# Reading an antibody interface on an XRE family regulator

The surface this antibody Fv covers is a patch of helices and loops on an XRE family transcriptional regulator from Natronospirillum. Basic, acidic and hydrophobic side chains lie close together there.

Target sequence: MDDRKDPTPVDPPKTSFQQRLRTLIGERTVSGFARHVGLSESLVRKYLQGSEPTLSKARQIARRCDVSIDWLAGDQSASRR

Starting antibody: VH: QVQLQQSGPELVRPGASVKMSCKASGYTFTNDLMHWVKQRPGQALEWIGMIISGDGYTTLNQKFRGKATLNVDKSSNTAYMQLSSLTSEDSAVYYCARLYDDNNYWGQGTTLTVSS VL: DIQMTQSPASLSASVGETVTITCRASENINDFVTWYQQKQGKSPQLLVYNANNLAEGVPSRFSGSGSGTQFSLKINSLQPEDFGGYFCQHDWDSPRTFGGGTKLEVK

Co-folded model of the target and the binder:
């Protein structure tokens, strides 16, 4: 994080997981996605609001969406490559 | 109404490469997971891999590493698959597909024939 | 890779009969099984997802069941349009794999 505190007045999503999850959901409903990955809708909504998943939950999402855990959990460097 | 329109049949010689396409319409292609599947007669279907249209991230079945390359062109809403070093074992119907539970759609398939 | 063993490979039945097709997974995949119908020369069409959820537009004479390693697709009171190919798929882990298929023919 830039020690100029935060150079943007409107911050982007807090985590790469949050961004990657939004990408996987796309235009689908949260309830439809939750069913697809085998998690509760309420839990998925918590993740969308910034909660970090446990490793087992992240693995489950990654498996169901055919992505690696590294990509799903990836920091800002993973999104830039 | 989601549609996946695949390119037409291909007849190619062994050792060549082929590139086939899958044009998506009826939904937002920019954040989608596109799957590719191989079907040979008398054999089980084989999952080739998946590509995320937004950033081009791919996951390939290890069986197709070095054989298949997946790409997208977001400006044309089109996914591509290239198959290289073709042999008769590559003769098959190839599908692109969206495989979400509530958005399960398949293209019509592209028939590839590799003959000497 | 997870193996999906589907049986029977072919099945003959008459209109009005009830048939069952099975898939066995080589390891526990919870309920992450998908069933497809495929007519000759056509692309697959979704019937059942997550073992027992009927896809939209699929007639209620189709049903799926099972969990863990054993799964079934049941078709009650076969109709003429039900003859064709059927196969299962797991989507528990990568790579996704498919059962060998079942050809359902009119007797």
């Amino acid at each position: 994080m830039d020690d100029r505190k935060d150079p943007t007045p409107v911050d982007p999503p807090k985590t790469s997981f949050q961004q990657r999850l939004r990408t996987l959901i796309g235009e689908r409903t949260v309830s439809g996605f939750a069913r697809h990955v085998g998690l509760s809708e309420s839990l998925v909504r918590k993740y969308l609001q910034g909660s970090e998943p446990t490793l087992s939950k992240a693995r489950q999402i990654a498996r169901r969406c055919d992505v690696s855990i590294d990509w799903l959990a990836g920091d800002q460097s993973a999104s830039r490559r | 109404q989601v549609q996946l329109q695949q390119s037409g049949p291909e007849l190619v010689r062994p050792g060549a490469s082929v590139k086939m396409s899958c044009k998506a319409s009826g939904y937002t292609f920019t954040n989608d997971l596109m799957h590719w599947v191989k079907q040979r007669p008398g054999q089980a279907l084989e999952w080739i891999g998946m590509i995320i249209s937004g950033d081009g991230y791919t996951t390939l079945n290890q069986k197709f590493r070095g054989k298949a390359t997946l790409n997208v062109d977001k400006s044309s809403n089109t996914a591509y698959m290239q198959l290289s070093s073709l042999t008769s074992e590559d003769s098959a119907v190839y599908y692109c597909a969206r495989l979400y539970d509530d958005n399960n759609y398949w293209g019509q398939g592209t028939t590839l024939t590799v003959s000497s | 890779d997870i193996q999906m063993t589907q049986s029977p490979a072919s099945l003959s039945a008459s209109v009005g009969e009830t048939v069952t097709i099975t898939c066995r997974a080589s390891e526990n995949i919870n309920d992450f099984v998908t069933w497809y119908q495929q007519k000759q020369g056509k692309s697959p069409q979704l019937l059942v997802y997550n073992a027992n959820n009927l896809a939209e537009g699929v007639p209620s004479r189709f049903s799926g069941s099972g969990s863990g390693t054993q799964f079934s697709l049941k078709i009650n009171s076969l109709q003429p349009e039900d003859f064709g190919g059927y196969f299962c798929q797991h989507d528990w882990d990568s790579p996704r794999t498919f059962g060998g298929g079942t050809k359902l023919e009119v007797k």

Binder residues carry H: for the heavy chain or L: for the light chain, and target residues have no prefix. Numbering is sequential along each chain. Every structure and binding outcome here is computed rather than measured.

At the outset, the heavy chain covers target residues L24, E27, R28, H36 and much of the stretch from C65 to W71, while the light chain meets R63, R64 and D66. Each variant is built on the current lead, the best design so far, and compared with it.

## H:L33R

Problem: Is H:L33R positive, negative or neutral for affinity?

Solution: Positive, by prediction, and it becomes the current lead. In CDR-H1, leucine rests against L24 and C65. Arginine instead hydrogen bonds to the L24 backbone, and L:S94 gains a hydrogen bond to D66. A long, basic side chain apparently suits this site, despite the like charge of the target's R28 nearby.

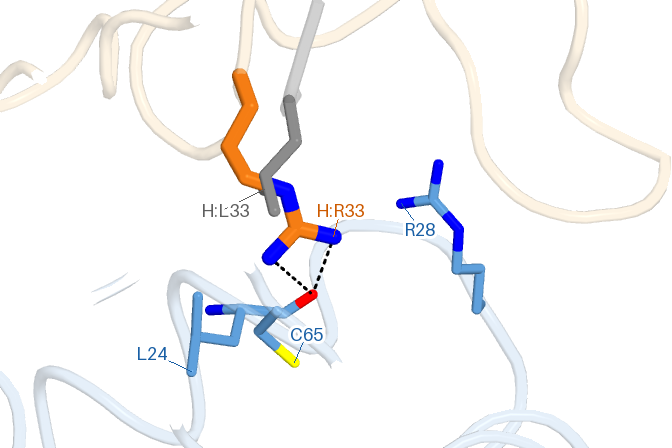
H:L33R, with the old side chain in gray, the new one in orange, and target residues L24, R28 and C65 in blue. Here and below, any dashes link polar atoms that lie close in one sampled model; a bond that most other predictions lack is treated as absent in the text.

## L:W92K

Problem: How does L:W92K compare with the current lead in affinity?

Solution: It is predicted to outperform the lead, and is carried forward. The CDR-L3 tryptophan lies against R63 and hydrogen bonds through its backbone to R64, whereas lysine only grazes both. These contacts do not explain the gain.

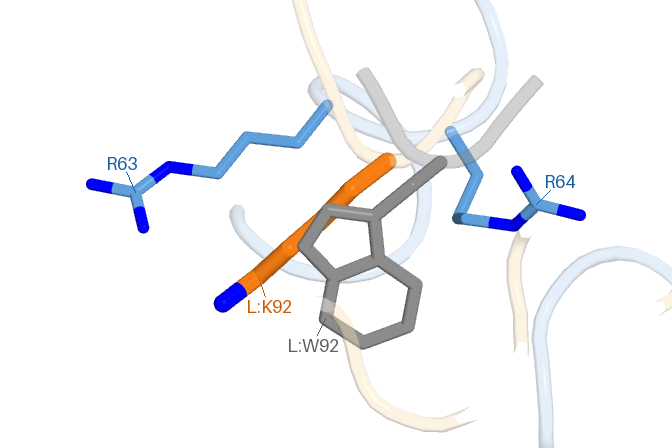
L:W92K beside target residues R63 and R64.

## L:R96N

Problem: Is L:R96N likely to make the binder stickier?

Solution: No, predicted binding is far weaker, so arginine stays. This CDR-L3 residue forms a salt bridge with D66, which the shorter, neutral asparagine hardly reaches. New contacts from H:R33 to C65 and H:D55 to W71 do not compensate, suggesting that the charge pair matters greatly.

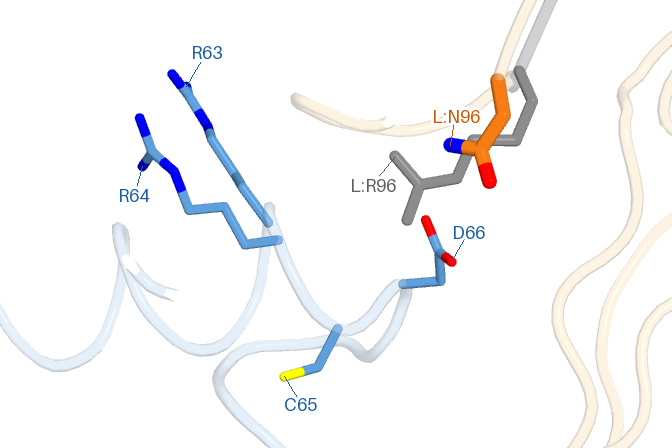
L:R96N with target residues R63, R64, C65 and D66.

## H:Y27S

Problem: Could H:Y27S strengthen binding?

Solution: No, it is expected to reduce binding, and is dropped. The CDR-H1 tyrosine only brushes E27, and serine makes no lasting target contact. Elsewhere, H:N31 loses its contact with E27 and H:R33 trades its L24 hydrogen bond for packing against C65, although H:D101 gains a salt bridge to R64. The ring may help hold the loop in shape for its neighbours.

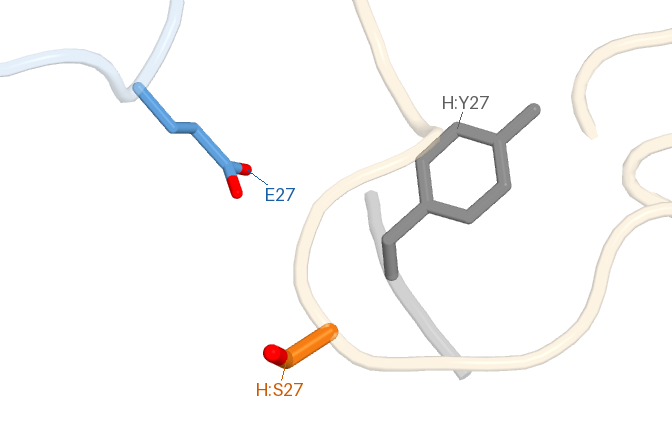
H:Y27S near target residue E27.

## H:Y57S

Problem: How does H:Y57S alter recognition of the target?

Solution: Predicted recognition worsens sharply, and the lead stands. The CDR-H2 tyrosine packs against V67 and W71 and hydrogen bonds to both the backbone and side chain of S68. Serine keeps a hydroxyl but probably lacks the reach and surface for these jobs. The variant cannot be placed reliably on the target, so its contacts are unknown.

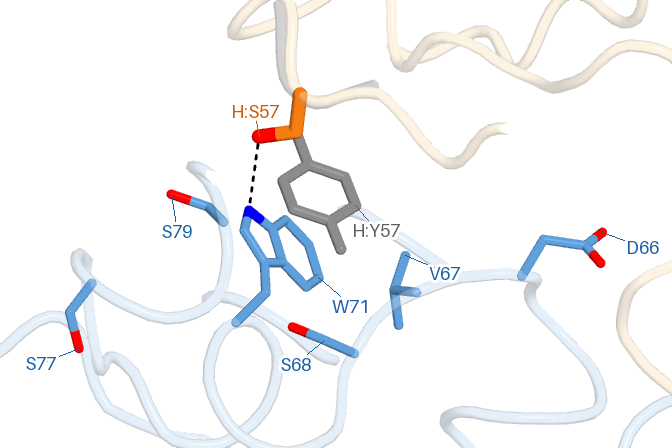
H:Y57S with target residues including V67, S68 and W71.

## H:Y100F and L:R96K

Problem: Taken together, are H:Y100F and L:R96K positive, negative or neutral for affinity?

Solution: The computed effect is positive, and both join the current lead. In CDR-H3, phenylalanine keeps tyrosine's packing against R28 and H36 and adds the target's F33. Lysine preserves the salt bridge to D66. Meanwhile H:R33 gains packing against L24, H:R98 is no longer close to the like-charged R28, and H:W47 loses contact with D66. Shedding the hydroxyl may let the ring settle more snugly, but neither mutation can be credited alone.

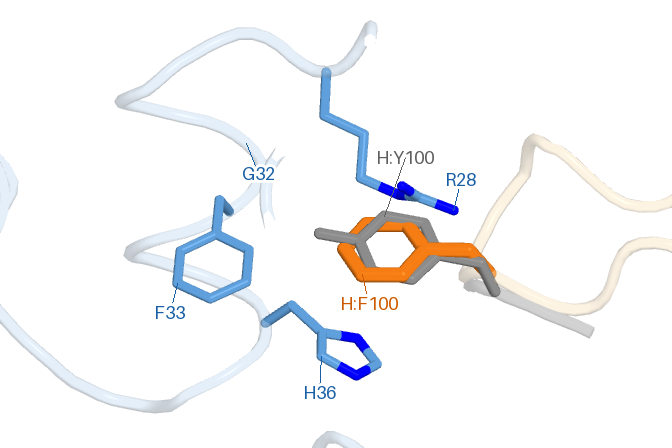
H:Y100F among target residues R28, G32, F33 and H36.

## H:I52S and L:K96N

Problem: How does a variant with H:I52S and L:K96N measure up to the current lead?

Solution: Its predicted affinity falls far short, and neither mutation is kept. In the lead, the CDR-H2 isoleucine touches W71 and the lysine pairs with D66. The variant has no dependable bound structure. Asparagine at L:96 is already known to score poorly in prediction, so the lost charge plausibly contributes, while the cost of H:I52S remains unresolved.

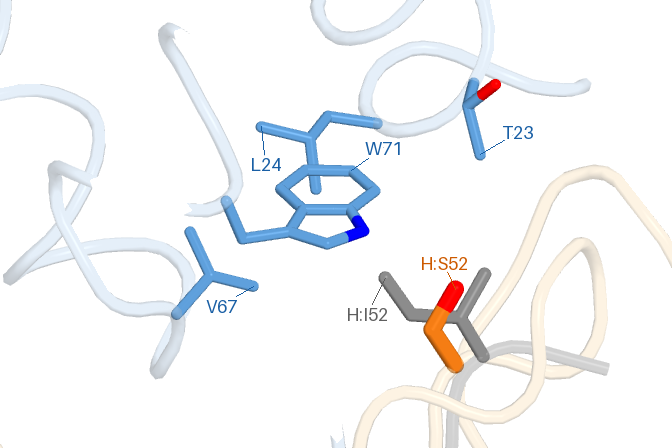
H:I52S laid onto the earlier design's pose, with target residues T23, L24, V67 and W71.

## H:R33K

Problem: Should we expect H:R33K to make the binder stickier?

Solution: No, predicted binding is about unchanged, and arginine stays. Lysine gives up the hydrogen bond and packing at L24, and the closeness to R28, for a hydrogen bond to the C65 backbone and a salt bridge with D66. The two basic residues seem to find different but comparable arrangements.

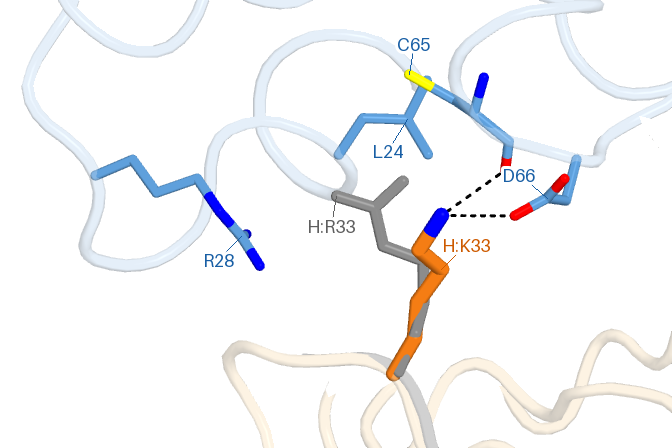
H:R33K with target residues L24, R28, C65 and D66.

## H:N31D and L:K92W

Problem: Could H:N31D with L:K92W boost binding?

Solution: No, modelled binding stays roughly level, and the lead is retained. In CDR-H1, aspartate lies against G26 and E27 just as asparagine does. Tryptophan keeps the backbone hydrogen bond that L:K92 now makes to R64, and adds packing against R63 and R64. More contact thus brings no evident benefit. The mutations may offset each other, or lysine's earlier advantage may depend on its surroundings.

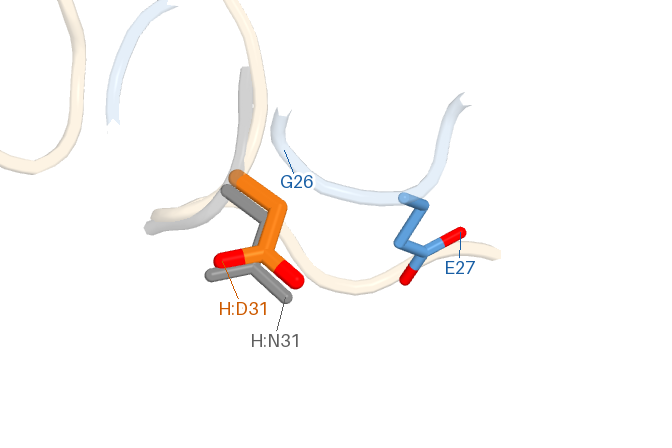
H:N31D beside target residues G26 and E27.

## L:F32Y

Problem: What does L:F32Y do to recognition?

Solution: Predicted recognition is essentially unchanged, so phenylalanine remains. Either ring at this CDR-L1 position rests against R64, and the added hydroxyl appears to find no useful partner.

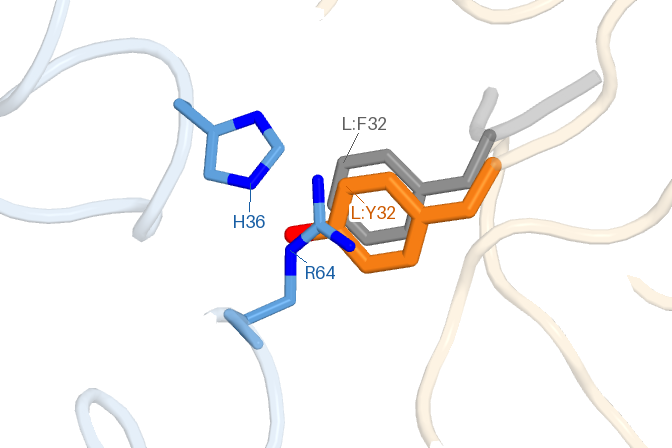
L:F32Y with target residues H36 and R64.

## H:T58I

Problem: Would you rate H:T58I as positive, negative or neutral for affinity?

Solution: Neutral, by prediction, and it is not adopted. The CDR-H2 threonine only skims R81, and isoleucine has no consistent target contact. The position is probably too peripheral for this swap to matter.

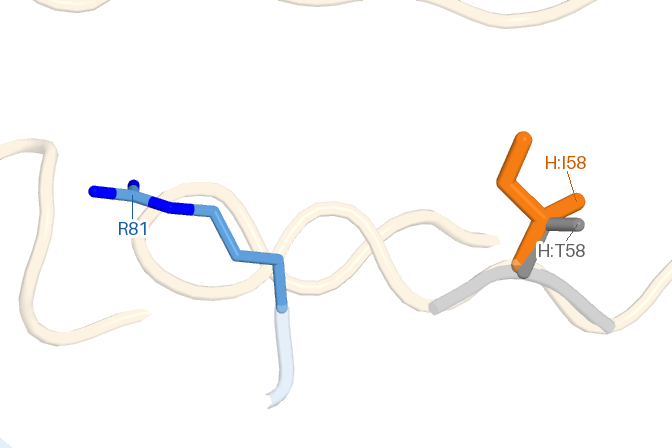
H:T58I near target residue R81.

## H:R33Q

Problem: Where does H:R33Q stand against the current lead?

Solution: It falls far below it in predicted affinity, and is discarded. Glutamine loses arginine's contacts with L24 and hydrogen bonds to the C65 backbone. Recall that lysine makes that same bond, also pairs with D66, and holds level. The contrast suggests that positive charge matters here and that a hydrogen bond alone is insufficient.

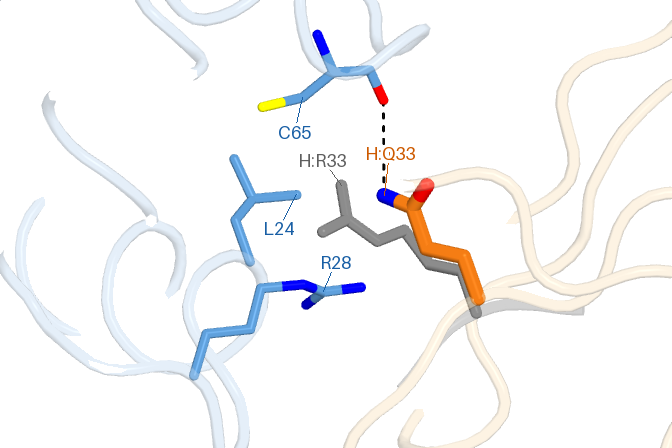
H:R33Q with target residues L24, R28 and C65.

## H:D101N

Problem: Is H:D101N likely to tighten the binder's grip?

Solution: No, the predicted grip is weaker, and aspartate stays. This CDR-H3 residue packs against H36 and hydrogen bonds to it, while asparagine scarcely meets it. H:F100 also loses its contact with F33, although the H:G56 backbone gains a hydrogen bond to R81. Since the two side chains are similar in size, the carboxylate probably helps anchor this loop.

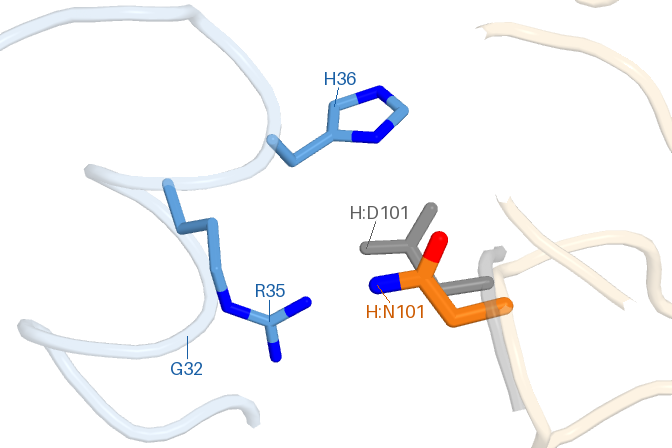
H:D101N with target residues G32, R35 and H36.

## H:R33I

Problem: Could H:R33I improve binding?

Solution: No, computed binding drops steeply, and the lead is unchanged. Isoleucine makes only glancing contact with L24 and C65, and its side chain cannot replace arginine's hydrogen bond to the L24 backbone. Leucine, glutamine and isoleucine all trail arginine, while lysine matches it, which supports a preference for length combined with positive charge.

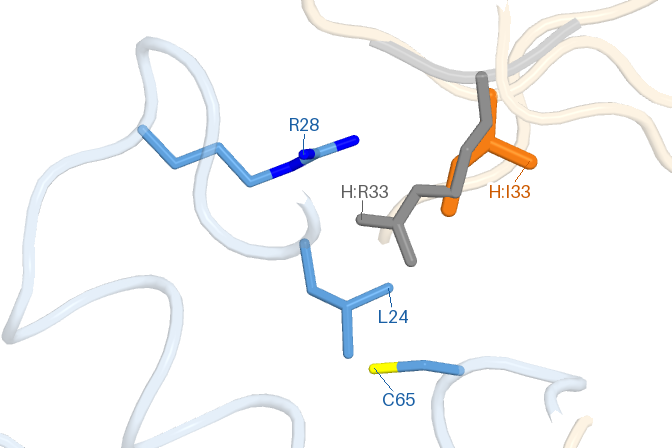
H:R33I with target residues L24, R28 and C65.

## L:F32L

Problem: How does L:F32L change the way the binder recognises the target?

Solution: Modelled recognition is much the same, and phenylalanine is kept. Leucine lies against R64 as both aromatic residues do, so this contact seems to need some nonpolar surface but no ring.

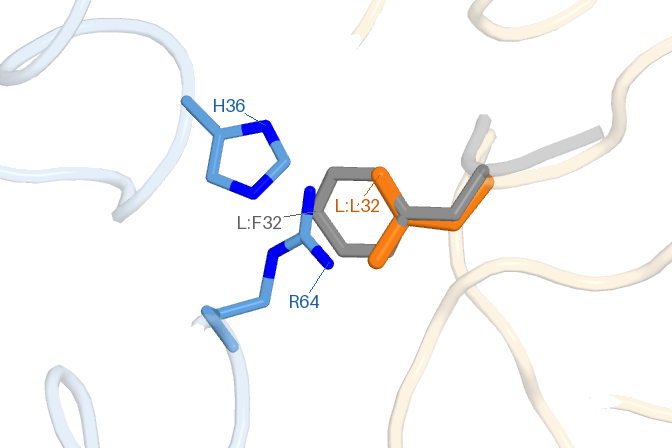
L:F32L with target residues H36 and R64.

## The resulting design

The best design overall carries H:L33R, H:Y100F, L:W92K and L:R96K. It is predicted to bind far better than the starting antibody, and its interface is modelled with confidence.

Final antibody: VH: QVQLQQSGPELVRPGASVKMSCKASGYTFTNDRMHWVKQRPGQALEWIGMIISGDGYTTLNQKFRGKATLNVDKSSNTAYMQLSSLTSEDSAVYYCARLFDDNNYWGQGTTLTVSS VL: DIQMTQSPASLSASVGETVTITCRASENINDFVTWYQQKQGKSPQLLVYNANNLAEGVPSRFSGSGSGTQFSLKINSLQPEDFGGYFCQHDKDSPKTFGGGTKLEVK

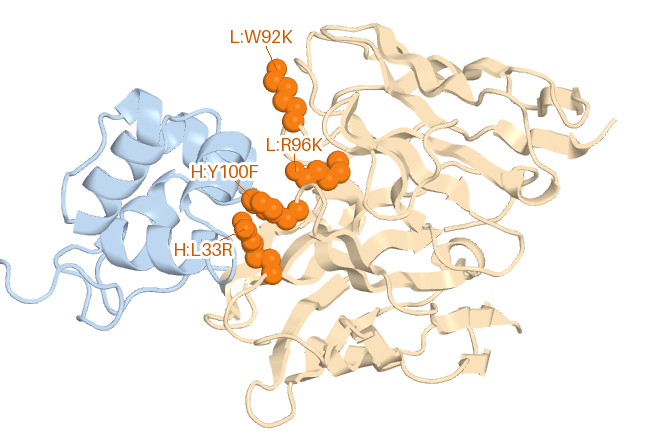
The whole final complex, with the target in pale blue, the binder in pale orange, and side chains that differ from the start as orange spheres.

## What this target wants from a binder

The predictions favor long, basic side chains at two sites. At H:33, arginine reaches the L24 backbone, and lysine does about as well through C65 and D66. At L:96, either residue supplies a salt bridge to D66.

They also favor tyrosine at H:57, spanning V67, S68 and W71, and aspartate at H:101, facing H36. Phenylalanine at H:100 fits against R28, F33 and H36, though its benefit is seen only together with L:R96K. Lysine at L:92 helps in one setting, for no clear structural reason. L:32 accepts phenylalanine, tyrosine or leucine, and H:58 tolerates isoleucine.

The changes predicted to hurt are neutral residues at H:33, asparagine at L:96 or H:101, and shrinking H:Y57 or H:Y27 to serine. The last of these is a reminder that a residue with little target contact of its own may still support the ones that carry the interface.